The target is the PolC-type DNA polymerase III of Isoptericola, possibly a single domain of it.

Target sequence: MSGMPAAPIPGLSFTAIDVETANPQRASVCSIGVAKVRDGVVVDTLETLVQPPPGHEEFAYRNVQVHGITARDVVGAPTWDVVQPKIAELAGGDVLVAHNASFDRSVVTRANEAHGIVTPRTRWLCTRDAAKAFLTLAAYRLPVVSAALGIPAHDHHDAGADARQCALVLIELSRRLGPDGPMQVGQHVRVW

Starting binder sequence: QNEEKYNDEEIENYIEEFKEMEEFVEETGSKEAKEELKYFKKFFGLKPSATLEDFKKKLKKLQ

All structures are computed models of the binder with its target, and the binding outcomes drawn from them are predictions, not measurements.

## Mutant 1

The binder's Glu10 to Ile and Phe43 to Tyr mutations are combined. Glu10, in helix 1, contacts target Ser106 and forms a salt bridge with Arg110; Phe43, in helix 2, rests against target Pro24 and Gln25. The predicted takeaway is that binding deteriorates sharply. No reliable pose emerges, possibly because isoleucine cannot pair with arginine. The starting design remains the parent sequence.

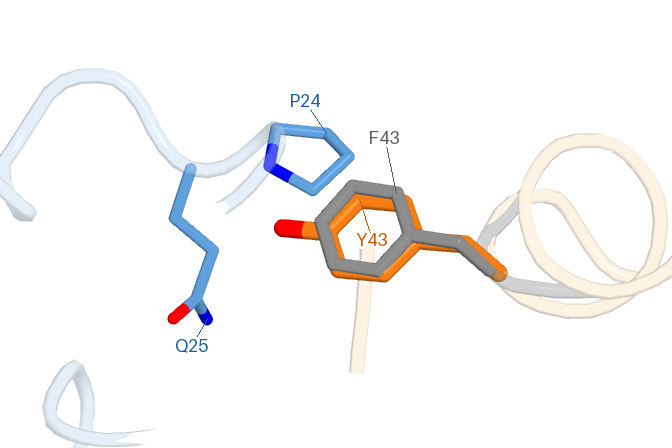
Phe43 to Tyr is overlaid on the parent pose near target Pro24 and Gln25, with the old side chain gray, the new one orange and target residues blue. Here and below, any dashes link polar atoms that lie close in one sampled model; only those that persist from model to model count as bonds in the text.

## Mutant 2

Tyr14 to Leu replaces a helix 1 ring that contacts target Pro24 and Arg26 and hydrogen-bonds to the Pro24 backbone. With leucine in place, predicted binding rises. Leu14 keeps the Arg26 contact, while the binder's Glu4 and Tyr6 gain backbone hydrogen bonds to the same target loop. The smaller side chain may let the binder's N-terminal loop settle closer. This mutant becomes the parent sequence.

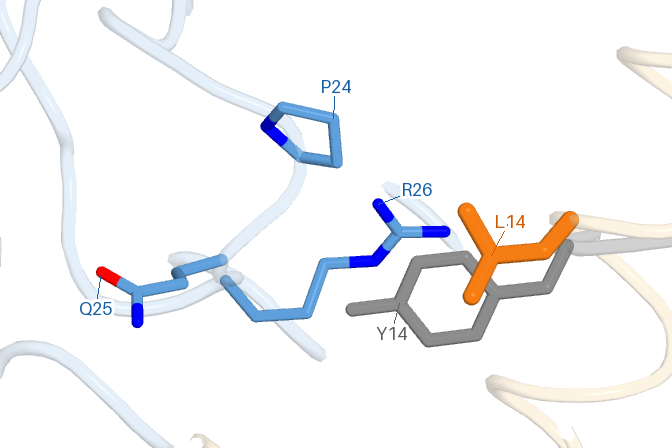
Tyr14 to Leu is shown with target Pro24, Gln25 and Arg26.

## Mutant 3

Asn13 to Gln accompanies Phe43 to Tyr. Asn13 hydrogen-bonds to target Ser102, and Phe43 lies against target Asn23, Pro24, Gln25 and Glu58. The mutant behaves in the model as a greatly improved binder. Gln13 hydrogen-bonds to target Arg26, Ser106 and the Ser102 backbone, while Tyr43 trades Gln25 for Ala60. Glutamine's longer reach plausibly helps, although the two contributions cannot be separated. Both mutations are carried forward.

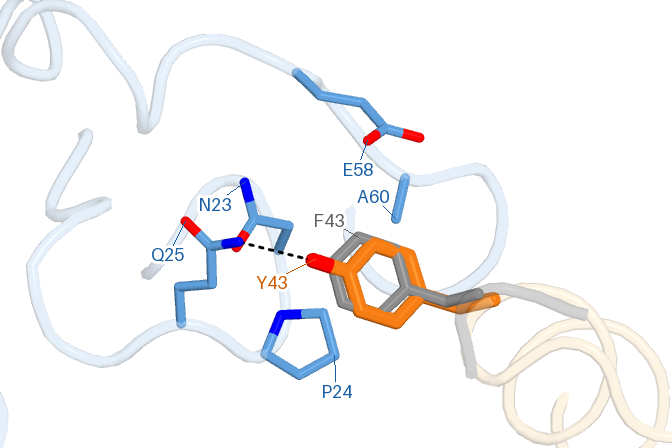
Phe43 to Tyr is shown with target Asn23, Pro24, Gln25, Glu58 and Ala60.

## Mutant 4

Phe40 to Gln and Tyr43 to Asn replace helix 2 rings that touch target Arg62 and the patch around target Pro24, respectively. Binding to the target is examined, and the computed result is a large loss relative to the parent sequence. The model finds no dependable placement, suggesting that small amides cannot replace this broad aromatic surface.

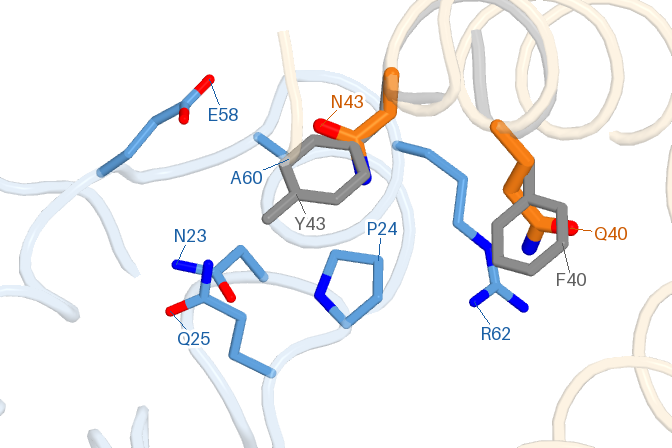
Phe40 to Gln and Tyr43 to Asn are overlaid on the parent pose near target Pro24, Ala60 and Arg62.

## Mutant 5

Glu20 to His changes a helix 1 residue that forms a salt bridge with target Arg128. The takeaway is that predicted binding holds steady. His20 only grazes Arg128, so this bridge appears dispensable. The parent sequence is retained.

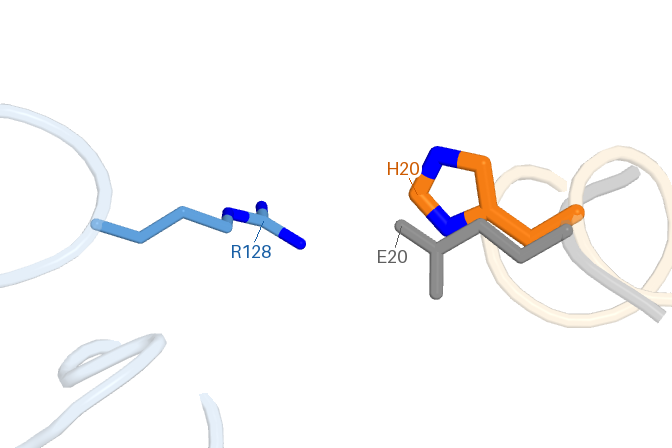
Glu20 to His is shown with target Arg128.

## Mutant 6

Glu32 to Lys and Glu36 to Lys reverse charges on helix 2. Glu32 makes a backbone hydrogen bond to target Gln65, while Glu36 touches target Val66 and pairs with Arg62. With both lysines in place, modeled binding falls steeply. No credible complex forms; repulsion between Lys36 and target Arg62 is a likely contributor.

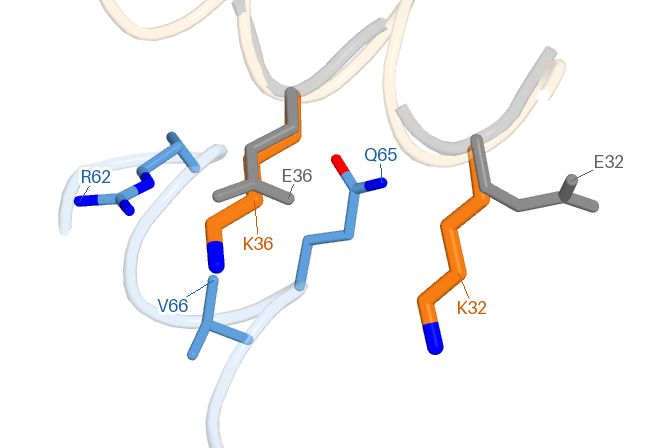
Glu32 to Lys and Glu36 to Lys are overlaid on the parent pose near target Arg62, Gln65 and Val66.

## Mutant 7

Glu10 to Lys alters the residue that now lies against target Arg26 and bridges to Arg110. The mutant is predicted to behave as a severely compromised binder. It adopts a different pose, with Lys10 hydrogen-bonded to the backbone of target Gly55. This single mutation suggests that the original site needs a negative charge between its arginines.

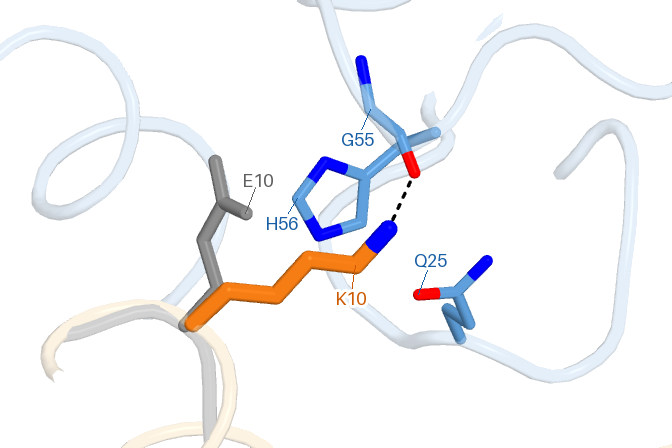
Glu10 to Lys is shown with target Gln25, Gly55 and His56, with the old binder overlaid on the new pose.

## Mutant 8

Asn2 to Gln lengthens an N-terminal residue that only brushes target Gln25. For binding to the target, the computed result is parity with the parent sequence. Gln2 makes no lasting contact, and the binder's Glu4 and Lys5 lose contacts without apparent cost. Position 2 seems peripheral, and the mutation is not kept.

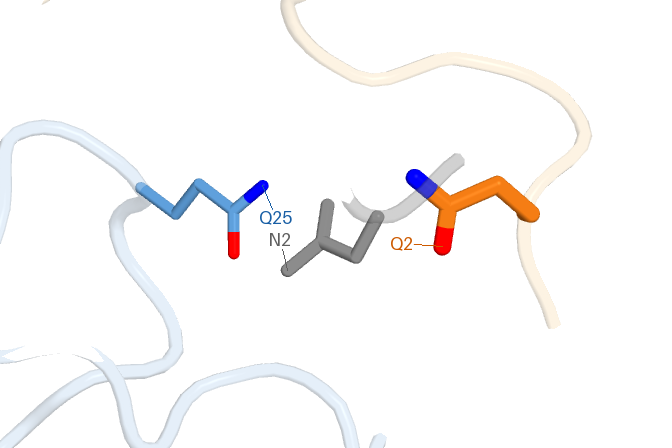
Asn2 to Gln is shown with target Gln25, with the old binder overlaid on the new pose.

## Mutant 9

Leu14 to Phe is paired with Tyr43 to Phe. Leu14 lightly touches target Pro24 and Arg26, and Tyr43 covers target Asn23, Pro24, Glu58 and Ala60. Here the takeaway is that predicted binding deteriorates markedly. Phe14 sits more firmly against its neighbors, but Phe43 exchanges Glu58 and Ala60 for Gln25, and the binder's Glu17 and Glu20 lose their salt bridges. Either mutation could be shifting how the helices sit.

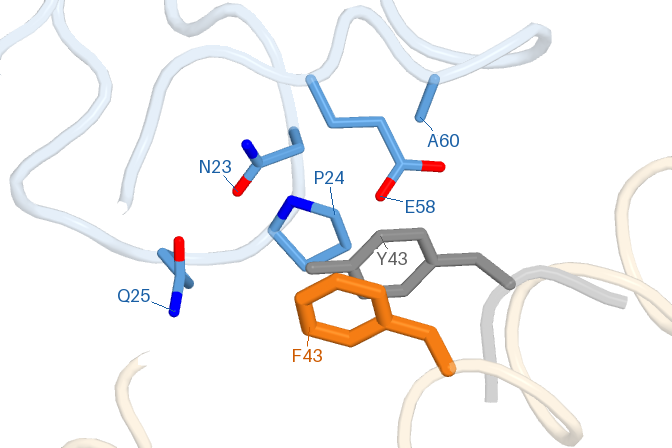
Tyr43 to Phe is shown with target Asn23, Pro24, Gln25, Glu58 and Ala60.

## Mutant 10

Glu35 to Asp and Tyr39 to Ser shorten helix 2 side chains. Glu35 skims target Tyr61 and Gln65, while Tyr39 leans on Tyr61 and Arg62. With these mutations in place, expected binding stays level. Asp35 remains marginal, and Ser39 keeps the Tyr61 contact and hydrogen-bonds to the target's Arg62 backbone. That bond may offset the lost ring and the loss of binder Glu36's salt bridge. Neither mutation is kept.

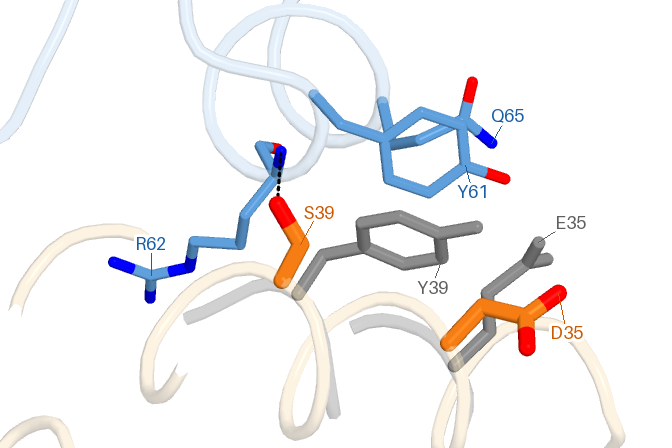
Glu35 to Asp and Tyr39 to Ser are shown with target Tyr61, Arg62 and Gln65.

## Mutant 11

Tyr6 to His is combined with Phe40 to Glu. Tyr6, in the N-terminal loop, makes glancing contact with target Pro24, Gln25 and Arg110; Phe40 rests on target Arg62. The mutant behaves in the model as a much weaker binder, and no trustworthy pose is found. As in mutant 4, a polar residue at position 40 may disrupt packing, although neither mutant isolates that change.

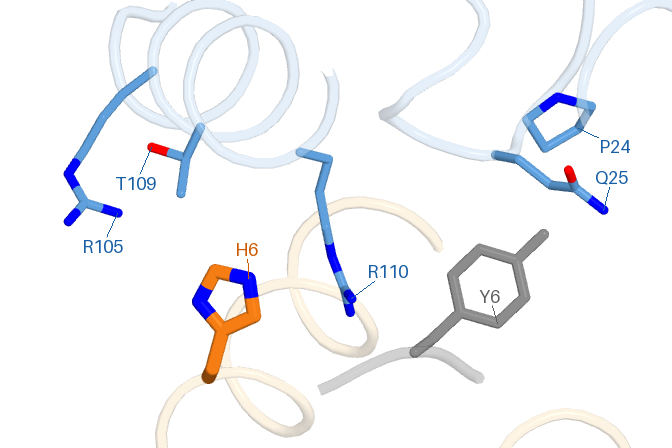
Tyr6 to His is overlaid on the parent pose near target Pro24, Gln25 and Arg110.

## Mutant 12

Glu10 to Met and Tyr39 to Ile replace residues that contact target Arg26 and Arg110, and target Tyr61 and Arg62, respectively. The computed binding result is a large loss against the parent sequence. The binder has no well-defined placement. Because position 39 tolerates serine, the missing Glu10 charge is the likelier cause, though isoleucine may also fit poorly.

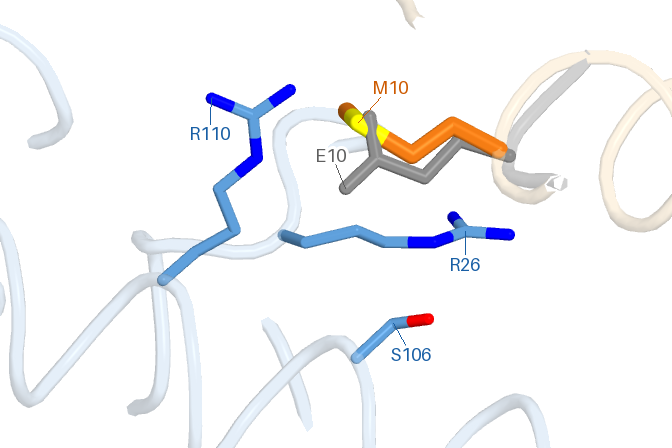
Glu10 to Met is overlaid on the parent pose near target Arg26, Ser106 and Arg110.

## Mutant 13

Glu9 to Tyr and Glu17 to Gln replace helix 1 acids that form salt bridges with target Arg105 and Arg62, respectively. The predicted takeaway is that binding deteriorates greatly. The model cannot place the binder with confidence, probably because it has less negative charge to offer an arginine-rich surface.

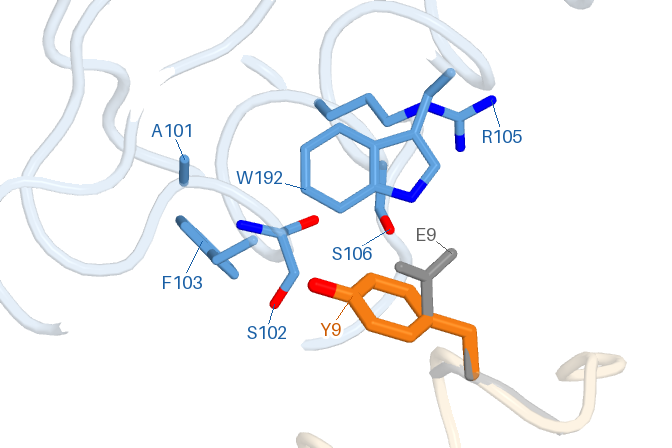
Glu9 to Tyr is overlaid on the parent pose near target Ser102, Arg105 and Trp192.

## Mutant 14

Leu14 to Phe now accompanies Phe24 to Ala, both in binder helix 1. Leu14 grazes target Pro24 and Arg26, and the binder's Phe24 contacts target Arg141. With both in place, predicted binding stays level. Phe14 nestles against Pro24 and Arg26, while Ala24 makes no steady contact. Unless these effects cancel, Phe14 is tolerated, which points toward Tyr43 to Phe as the liability in mutant 9. The parent sequence stands.

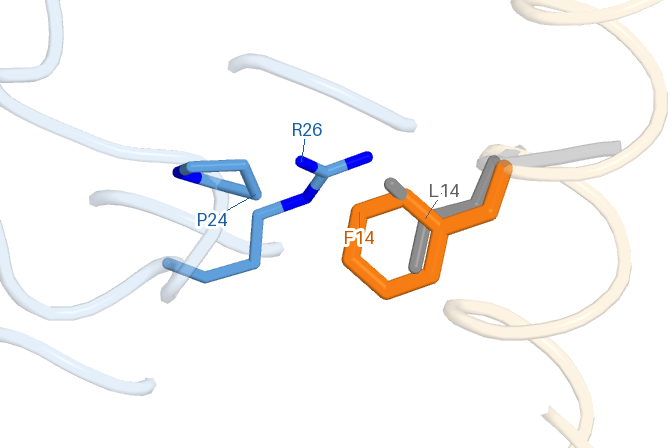
Leu14 to Phe is shown with target Pro24 and Arg26.

## Mutant 15

Glu36 to Lys is paired with Phe44 to Trp on helix 2. Glu36 contacts target Val66 and bridges to Arg62, and Phe44 touches target Pro24. The mutant is predicted to be a heavily compromised binder. No convincing pose results. As in mutant 6, Lys36 may repel target Arg62, though tryptophan's bulk could also interfere.

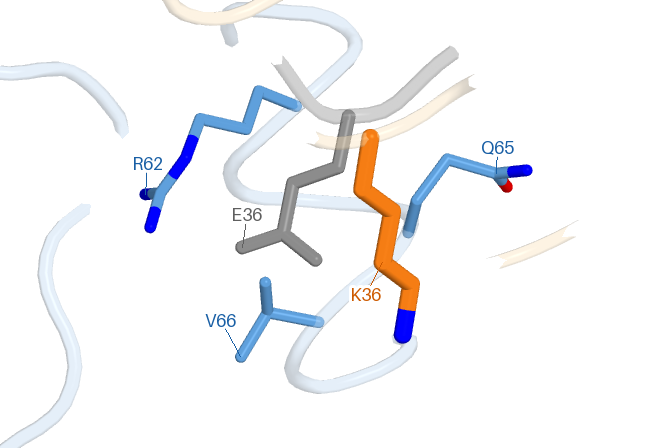
Glu36 to Lys is shown with target Arg62, Gln65 and Val66.

## Mutant 16

Glu4 to Tyr is combined with Glu35 to Asn. Glu4, in the N-terminal loop, touches target Gln25, while Glu35 lies at the fringe of target Tyr61 and Gln65. The computed binding result is a gain over the parent sequence. Tyr4 spreads across target Gln25, His56 and Arg110 and hydrogen-bonds to Arg110 and the Arg26 backbone; Asn35 only brushes Gln65. The tyrosine's mix of ring packing and hydrogen bonding is the likelier source, although it is not tested alone. Both mutations are carried forward.

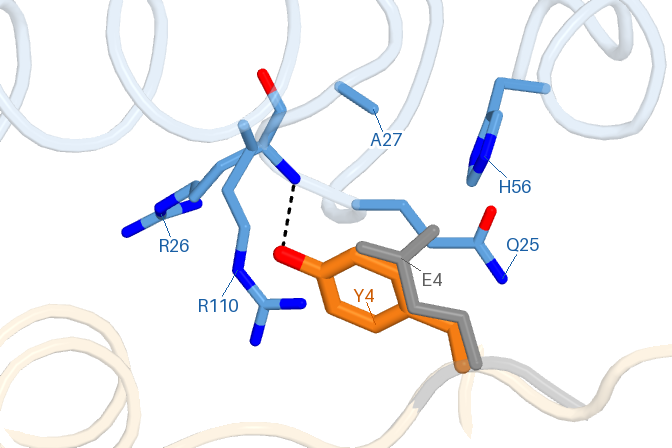
Glu4 to Tyr is shown with target Gln25, Arg26, Ala27, His56 and Arg110.

## Mutant 17

Glu17 to Asp accompanies Tyr39 to Met. Glu17 now bridges target Arg26 and Arg62, and Tyr39 lies against target Tyr61. The takeaway is that predicted binding deteriorates substantially. Met39 keeps the Tyr61 contact, but Asp17 pairs only with Arg62. The binder's Gln13 also loses its bond to target Ser106, and Glu20 its bridge to Arg128. Aspartate may be too short to span the arginines, though a methionine effect is not excluded.

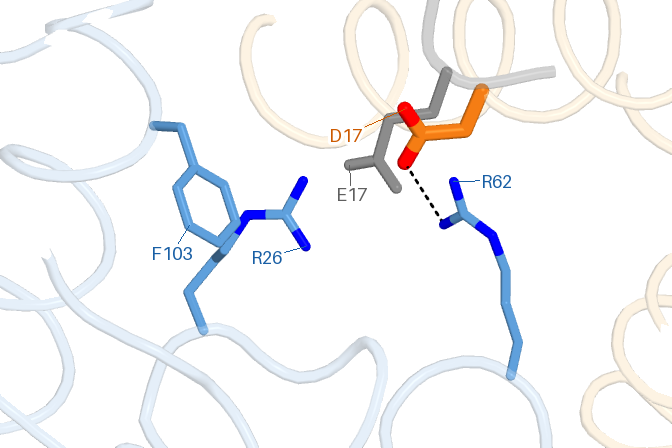
Glu17 to Asp is shown with target Arg26, Arg62 and Phe103.

## What the predictions favor

Mutant 16 is the best design overall and is predicted to bind far better than the start, with a confidently modeled interface. It carries Glu4 to Tyr, Asn13 to Gln, Tyr14 to Leu, Glu35 to Asn and Phe43 to Tyr.

Final binder sequence: QNEYKYNDEEIEQLIEEFKEMEEFVEETGSKEAKNELKYFKKYFGLKPSATLEDFKKKLKKLQ

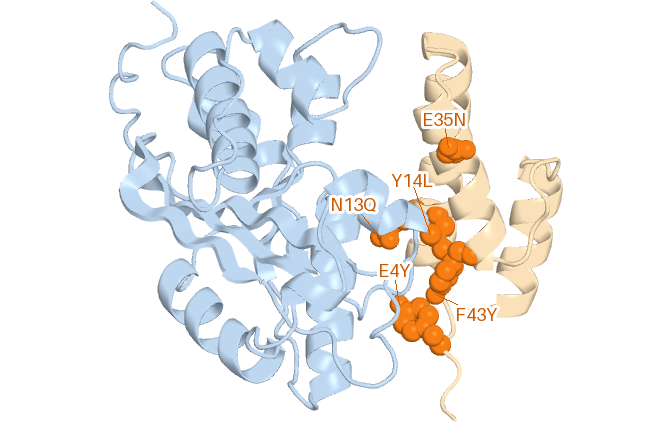
The final complex is shown with the target pale blue, the binder pale orange and side chains that differ from the start as orange spheres.

The predictions favor an acidic binder face against the target's arginines: Glu9 for Arg105, Glu10 for Arg110, Glu17 for Arg26 and Arg62, and Glu36 for Arg62. The evidence is most direct for Glu10. They also favor glutamine at binder position 13, reaching target Arg26, Ser102 and Ser106, and leucine over tyrosine at 14, where phenylalanine also seems tolerated.

Aromatic binder residues supply much of the packing, with Tyr4 across target Gln25, His56 and Arg110, Phe40 on Arg62, and Tyr43 and Phe44 at Pro24. Binder positions 2, 20, 24 and 35 appear more permissive, and 39 accepts serine. The changes to avoid, mostly inferred from paired mutations, are lysine at 10 or 36, removing the charge at 9, 10 or 17, shortening Glu17, and replacing the rings at 40 and 43 with polar, nonaromatic side chains.